The binder covers a patch of a pentapeptide repeat-containing protein from an unclassified Exiguobacterium, where a lysine-rich strand runs beside a largely nonpolar helix. The target as shown may be one domain of that protein, and its partner is a 78-residue minibinder.

Target sequence: MVSSSREFDQCKTTGSSFESCTFGGVTVRGGDWSFVNLRHAPLRKMDWSDVRLVEADLYGADLKESRWTNAALTRAVLQHADCTAADFIGADMDGVDFTDVTLKKTKLDVMQAVQVARSLGAIVE

Starting binder sequence: QRLWKVVEIKEATTKDKDGEEVTVRAFIFRNSRTGRYLVWLFASNGVAEVDTETFATLEEAREEAKEAIEELEEEIRQ

The two are predicted to dock like this:
């Protein structure tokens, strides 16, 4: 799927597949992207603030420099995604497993950072 | 079990664009199994900056901590 300049304003795209899609010039403004297939999607520098992505599949996606402020990412799959310089502050990431996620200069709130620590085996006796 | 243990904390203070004081702390952790180190930052404004890269020596981690603090301070001042 090839995307050109387009806007998804308050769209309901639940369950859709965007695997192999290019996102050049795409703007997303709110909406419900829950259960979407975004595996390996090129989402670098995109702004997903305030978007609902519950259980979205972001396996292997390029999330470098992306913004997820106040996004709903509950139980989203982030395995093998590149979150370098991504900003997740305020996002709901309950149930996200950070094992095998690339985190480099990644902005998190404190509770999210604790969640990452648990994925790395930082266990308190 | 605790695999990652804090072995050093470095601290710096700056002001944001509104003049509010923000303290940045770099926590250096050592893995008890591998002996490797990692560096995470926590700022008093509620921001954490995490990085899964590890370093073989404490001195390498100290260098990273110093650089990371300076970079985050610059971001905070903007």
């Amino acid at each position: 799927m090839v995307s050109s300049s387009r806007e998804f304003d308050q769209c309901k795209t639940t369950g859709s597949s965007f695997e192999s899609c290019t996102f050049g010039g795409v703007t997303v403004r709110g909406g419900d992207w829950s259960f979407v297939n975004l595996r390996h999607a090129p989402l670098r520098k995109m702004d997903w603030s305030d978007v609902r992505l519950v259980e979205a599949d972001l396996y292997g996606a390029d999330l470098k420099e992306s913004r997820w402020t106040n996004a709903a990412l509950t139980r989203a799959v982030l395995q093998h995604a590149d979150c370098t310089a991504a900003d997740f502050i305020g996002a709901d990431m309950d149930g996200v497993d950070f094992t095998d996620v690339t985190l480099k200069k990644t902005k998190l709130d404190v509770m999210q950072a604790v969640q990452v620590a648990r994925s790395l085996g930082a266990i308190v006796e | 079990q605790r695999l990652w243990k804090v072995v050093e904390i470095k601290e710096a203070t700056t002001k944001d664009k509104d003049g509010e004081e923000v303290t940045v702390r770099a926590f250096i952790f050592r893995n008890s199994r591998t002996g490797r180190y990692l560096v995470w930052l926590f700022a008093s404004n509620g921001v954490a900056e995490v990085d899964t890269e590890t370093f073989a020596t404490l001195e390498e981690a100290r260098e990273e901590a110093k650089e990371a603090i300076e970079e985050l301070e610059e971001e905070i001042r903007q």

The binder's fourth strand pairs with the target's strand, through backbone hydrogen bonds from Ala48 to target Leu108 and from Val50 to target Lys105 and Thr106. Binder Trp40 lies against the target's helix, while Glu71 and Glu75 form salt bridges with target Lys105 and Lys107. All structures and binding changes here are computed, not measured. Each candidate is built from, and compared with, the best design so far, called the incumbent.

When binder glutamate 49 is changed to glutamine, contact with the target should strengthen. On the fourth strand, glutamate rests against target Lys105 and Lys107 and forms a salt bridge with the latter. Glutamine keeps both neighbors and offers Lys107 a hydrogen bond instead. With Glu71 and Glu75 already serving these lysines, another negative charge may be unnecessary. The candidate becomes the incumbent.

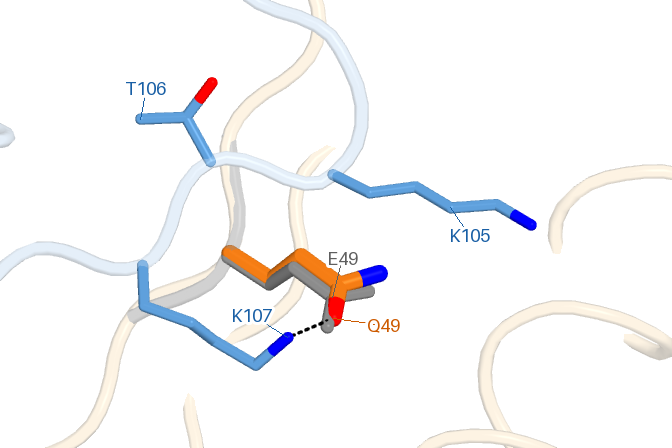
Glutamate 49 to glutamine beside target Lys105, Thr106 and Lys107, with the old side chain gray, the new one orange and target residues blue. In every panel, a dashed line is a polar contact in that particular model; the discussion ignores those that don't recur across predictions.

Serine 32 to arginine is predicted to leave affinity about where it is. Neither side chain makes lasting contact with the target from this binder loop, so the added charge has no evident partner there. The incumbent stays.

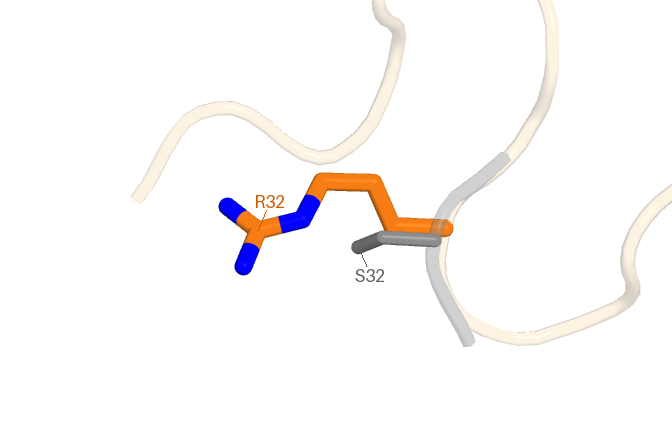
Serine 32 to arginine, with no target residue near enough to draw.

The interface after serine 32 to arginine and alanine 48 to valine is plausibly more stable in the model. Since Arg32 alone changes little, valine is the likely cause. It keeps the backbone bond to target Leu108 and adds nonpolar contact with Val110 and Ala113, although binder Phe42 loses touch with Ala113. A small branched side chain suits a strand and appears to fill the space beside the helix. Both substitutions are carried forward.

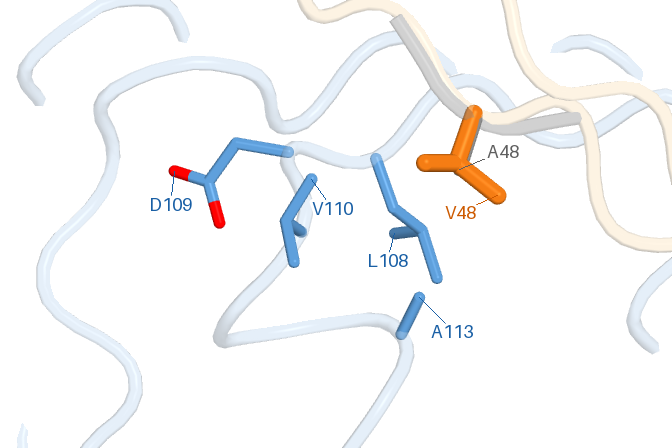
Alanine 48 to valine among target Leu108, Asp109, Val110 and Ala113.

With arginine 2 to tryptophan, valine 47 to isoleucine and valine 48 to methionine, predicted binding is far worse. In a binder loop, Trp2 reaches target Ala117. On the fourth strand, Ile47 trades target Ile89 for Lys107, and Met48 keeps valine's partners. Binder Asp51 even gains a hydrogen bond to the backbone of target Lys105. These contacts do not explain so large a loss, and the candidate is dropped.

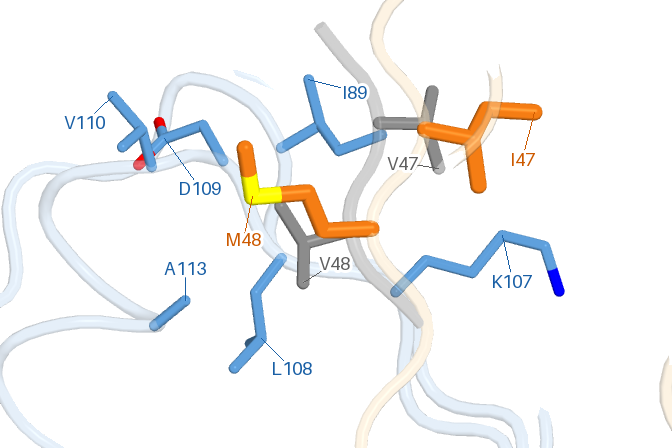
Valine 48 to methionine and valine 47 to isoleucine near target Ile89, Lys107, Leu108, Val110 and Ala113.

If leucine 72 is changed to methionine, the binder is expected to bind about equally well. From the binder's helix, leucine only grazes target Lys107, whereas the flexible methionine settles against it. The closer contact brings no clear benefit, and Leu72 remains.

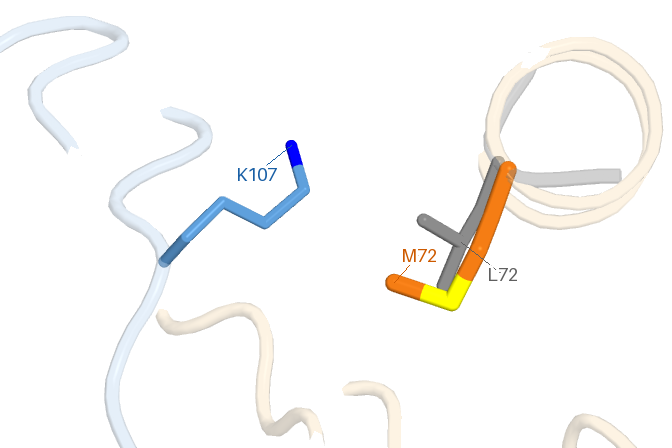
Leucine 72 to methionine beside target Lys107.

When tryptophan 4 to leucine, glycine 46 to leucine and glutamine 49 to tryptophan are applied, contact with the target should weaken greatly. Position 4, on the first strand, has no regular partner before or after, and position 46 still only brushes target Leu108, Asp109 and Val110. Trp49 lies against both lysines but loses the hydrogen bond to Lys107. Replacing glycine may also strain the binder's backbone, but the causes cannot be separated. None is kept.

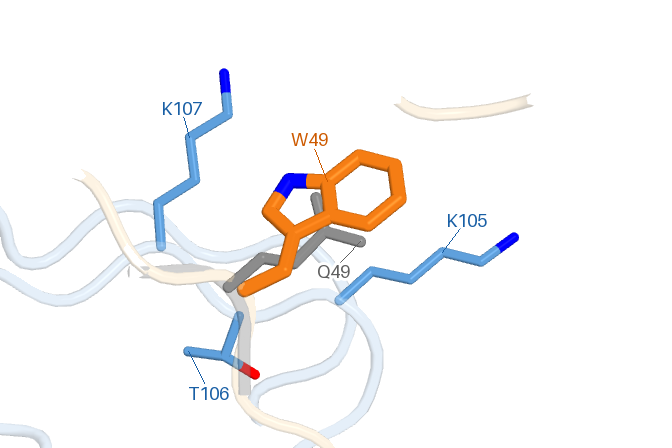
Glutamine 49 to tryptophan beside target Lys105, Thr106 and Lys107.

Arginine 2 to proline with glutamine 49 to glutamate signals a possible affinity loss in the prediction. Proline gives up a marginal contact with target Glu125. Glutamate restores the salt bridge to Lys107 but no longer lies along that side chain. The result agrees with the earlier preference for glutamine, though proline may contribute. The incumbent stands.

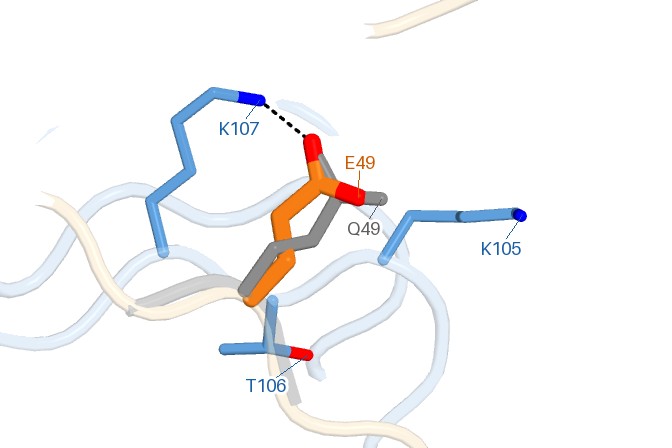
Glutamine 49 to glutamate beside target Lys105, Thr106 and Lys107.

After phenylalanine 27 to tyrosine, alanine 43 to leucine and leucine 72 to methionine, the modelled interface is plausibly more stable. Tyr27 and Leu43, on the second and third strands, stay clear of the target like their predecessors, and Met72, neutral when tried alone, only skims Lys107. Binder Asp51 gains a hydrogen bond to the backbone of target Lys105, while Gln49 loses its bond to Lys107. The benefit may come indirectly, through the binder's own fold. All three substitutions enter the incumbent.

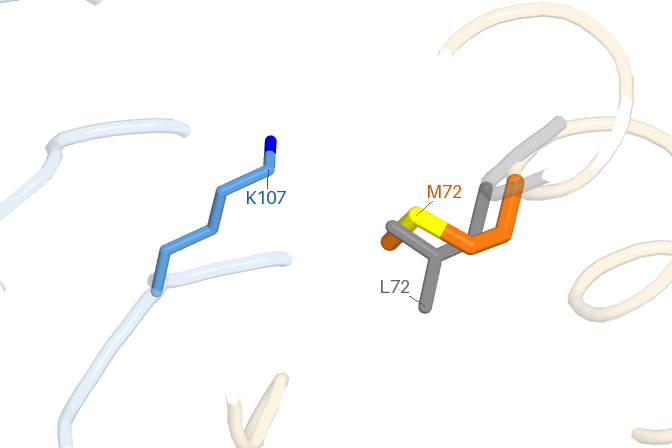
Leucine 72 to methionine near target Lys107.

Under valine 48 to histidine, valine 50 to glutamate and glutamate 75 to isoleucine, predicted binding is far worse. The model finds no reliable placement for the binder, so new contacts cannot be read. Previously, Val48 met target Val110 and Ala113, Val50 met Leu103 and Leu108, and Glu75 paired with Lys107. Putting polar groups against nonpolar surface while removing a salt bridge is a likely explanation. The candidate is discarded.

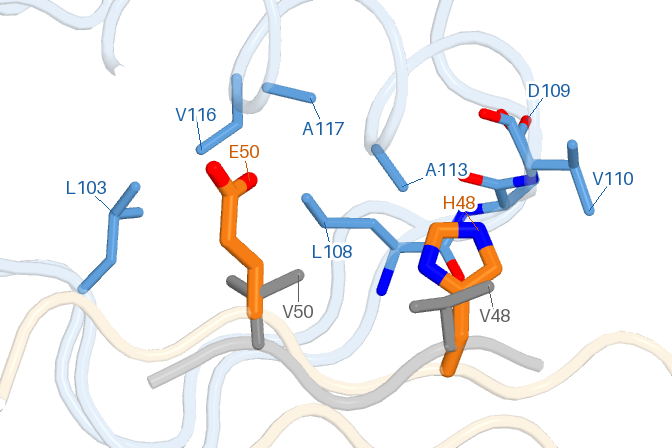
Valine 48 to histidine and valine 50 to glutamate, laid onto the incumbent's pose near target Leu103, Leu108, Val110 and Ala113.

If valine 6 to leucine, lysine 15 to leucine and glutamate 63 to lysine are introduced, the binder should bind about as well as before. The first two sit on its first strand and the third on its helix, and none engages the target in either form. The incumbent is unchanged.

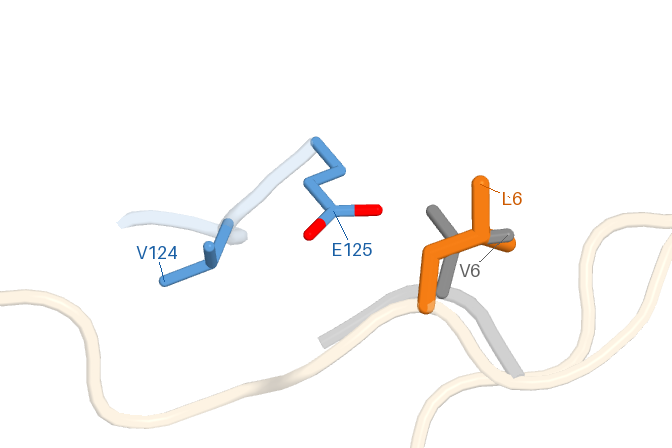
Valine 6 to leucine, with target Val124 and Glu125.

When arginine 33 to tyrosine, aspartate 51 to asparagine and glutamate 71 to isoleucine are applied, contact with the target should weaken. Loop position 33 remains outside the interface, and Asn51 preserves aspartate's contact with target Lys104 and its bond to the Lys105 backbone. Ile71, however, cannot form the salt bridge to Lys105 and hardly reaches it. That loss is the most visible suspect, though it is not tested alone. The candidate is set aside.

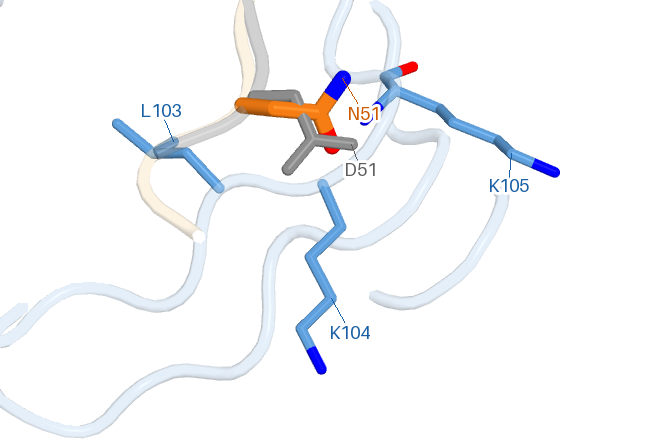
Aspartate 51 to asparagine beside target Leu103, Lys104 and Lys105.

Valine 48 to phenylalanine, valine 50 to leucine and glutamate 71 to tyrosine together point to a large loss of predicted affinity. Phe48 spreads over more of the target, from Leu108 to Ala113. Leu50 shifts from target Leu103 toward Ala113 and Val116, and its backbone bonds to Lys105 and Thr106 disappear. Tyr71 touches Lys105 without a salt bridge, and binder Trp40 loses target Val116. The added bulk may pry the paired strands apart. The incumbent stays.

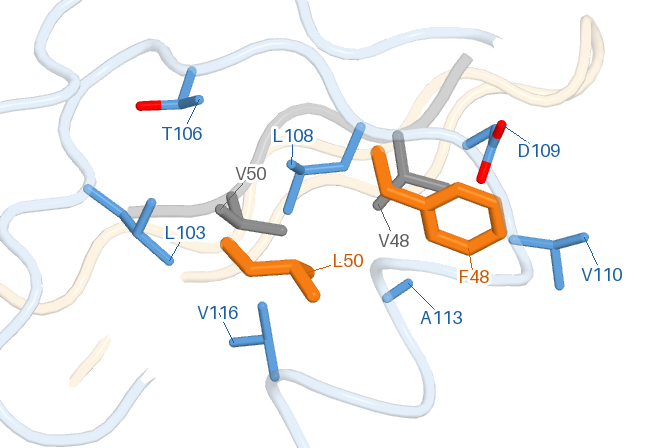
Valine 48 to phenylalanine and valine 50 to leucine among target Leu103, Thr106, Leu108, Val110, Ala113 and Val116.

The interface after tryptophan 40 to serine is predicted to be far less stable. From the third strand, the broad indole ring covers target Ala113, Val116, Ala117 and Leu120, and the small, polar serine holds none of them. Because this substitution comes alone, it marks Trp40 as an anchor, probably one that shields the helix face from water. Tryptophan is retained.

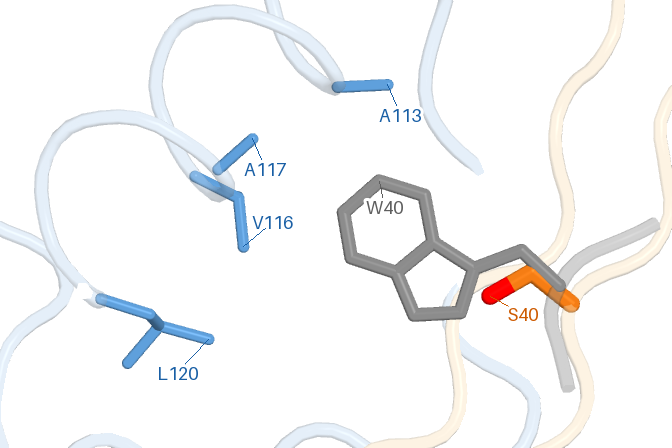
Tryptophan 40 to serine facing target Ala113, Val116, Ala117 and Leu120.

Under arginine 2 to proline, leucine 38 to phenylalanine and glutamate 67 to lysine, computed binding is better. None of the new side chains, in a loop, the third strand and the helix respectively, holds the target, and position 38 gives up a faint contact with Leu120. Instead, binder Leu3 gains target Ala122 and Trp4 gains Ala117, while Trp40 releases Leu120. The binder's amino terminus may be settling against the target, although no single substitution can take the credit. All three are carried forward.

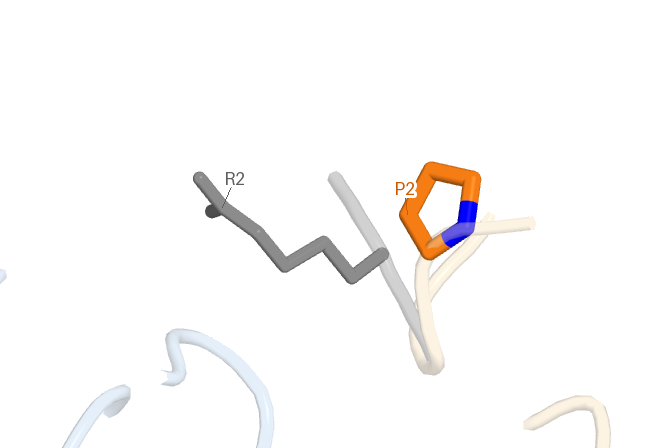
Arginine 2 to proline, with no target residue within drawing range.

If leucine 3 to methionine, glutamine 49 to tyrosine and glutamate 75 to lysine are made, the binder is expected to bind worse. Met3 loosens the contact with target Ala122, and Tyr49 leans on Lys107 instead of Lys105. Lys75 forfeits the salt bridge to Lys107 and brings a like charge that may repel it. Binder Val47 also loses target Ile89, and Asp51 its bond to the Lys105 backbone. None is adopted.

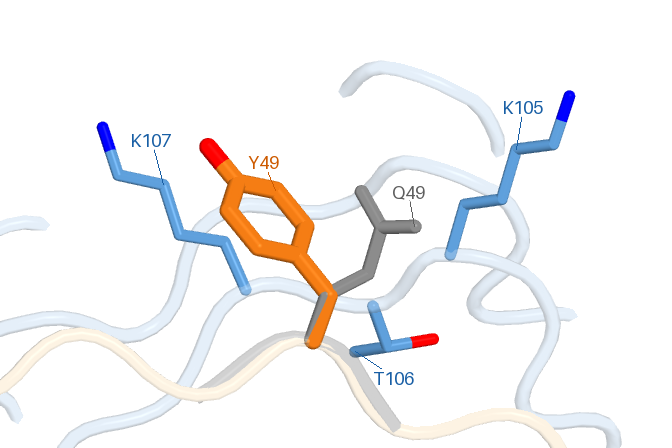
Glutamine 49 to tyrosine beside target Lys105, Thr106 and Lys107.

When valine 47 to isoleucine, glutamine 49 to arginine and valine 50 to isoleucine are applied, contact with the target should weaken. Ile47 keeps target Ile89 and Lys107, and Ile50 keeps its backbone bonds while extending to Ala113 and Val116. Arg49 still lies against Lys105, but places positive charge beside the target's lysines, which may outweigh the extra packing. Binder Asp51 loses its bond to the Lys105 backbone. The incumbent holds.

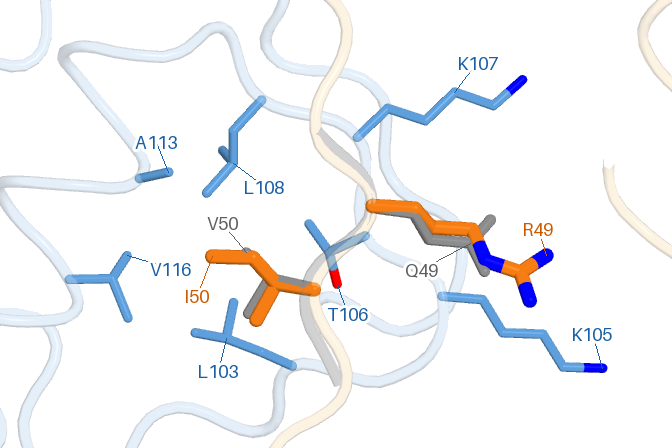
Valine 50 to isoleucine and glutamine 49 to arginine near target Leu103, Lys105, Lys107, Leu108, Ala113 and Val116.

Valine 47 to threonine, glutamine 49 to arginine and valine 50 to leucine register as a possible loss of modelled affinity. Thr47 and Arg49 keep their predecessors' partners, and Leu50 adds target Val116. Its backbone bonds survive here, so leucine does not necessarily break the strand pairing. The contacts leave the decline unexplained, though Arg49, shared with the previous candidate, again suggests charge repulsion. The candidate is not kept.

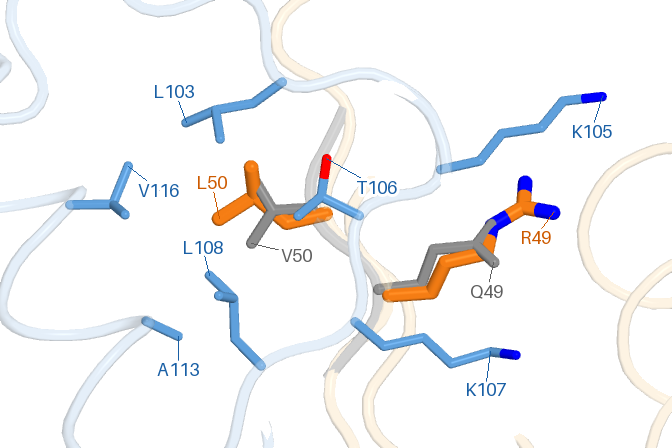
Valine 50 to leucine and glutamine 49 to arginine near target Leu103, Lys105, Lys107, Leu108 and Val116.

The best design overall is the incumbent carrying Pro2, Tyr27, Arg32, Phe38, Leu43, Val48, Gln49, Lys67 and Met72. Its interface is modelled with confidence, and its predicted binding is far better than that of the starting design.

Final binder sequence: QPLWKVVEIKEATTKDKDGEEVTVRAYIFRNRRTGRYFVWLFLSNGVVQVDTETFATLEEAREEAKKAIEEMEEEIRQ

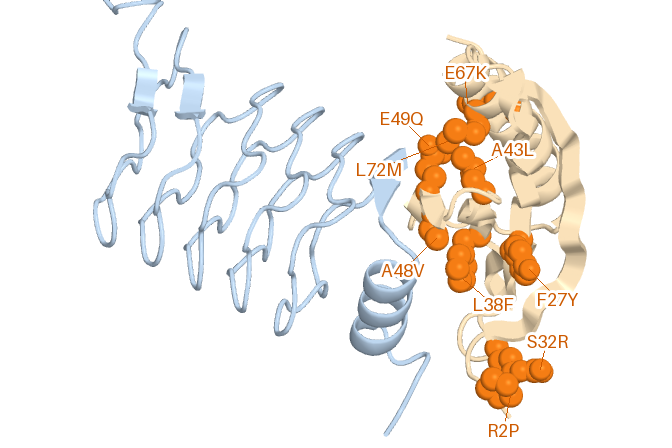
The whole final complex, with the target pale blue, the binder pale orange and side chains that differ from the start as orange spheres.

On this target, the predictions favor a binder strand whose backbone pairs with Leu103 through Leu108, using binder positions 48, 50 and 52. Compact nonpolar side chains suit that strand: Val47 against target Ile89, Val48 against Val110 and Ala113, and Val50 against Leu103 and Leu108. The target's helix calls for a large nonpolar cover, supplied by Trp40 and extended by Leu3 and Trp4 toward Leu120 and Ala122. Around the lysines, the favored arrangement is neutral glutamine at binder position 49, Asp51 beside target Lys104, and glutamates at 71 and 75 pairing with Lys105 and Lys107.

The clearest thing to avoid is trading Trp40 for a small polar residue. Side chains larger or more polar than valine at 47, 48 or 50, aromatic or positive ones at 49, and loss of either helix glutamate all accompany poorer predicted binding, although each is seen only alongside other substitutions. Additional contacts are no guarantee of a better prediction, and the favored designs keep strand pairing, helix coverage and charge complementarity together.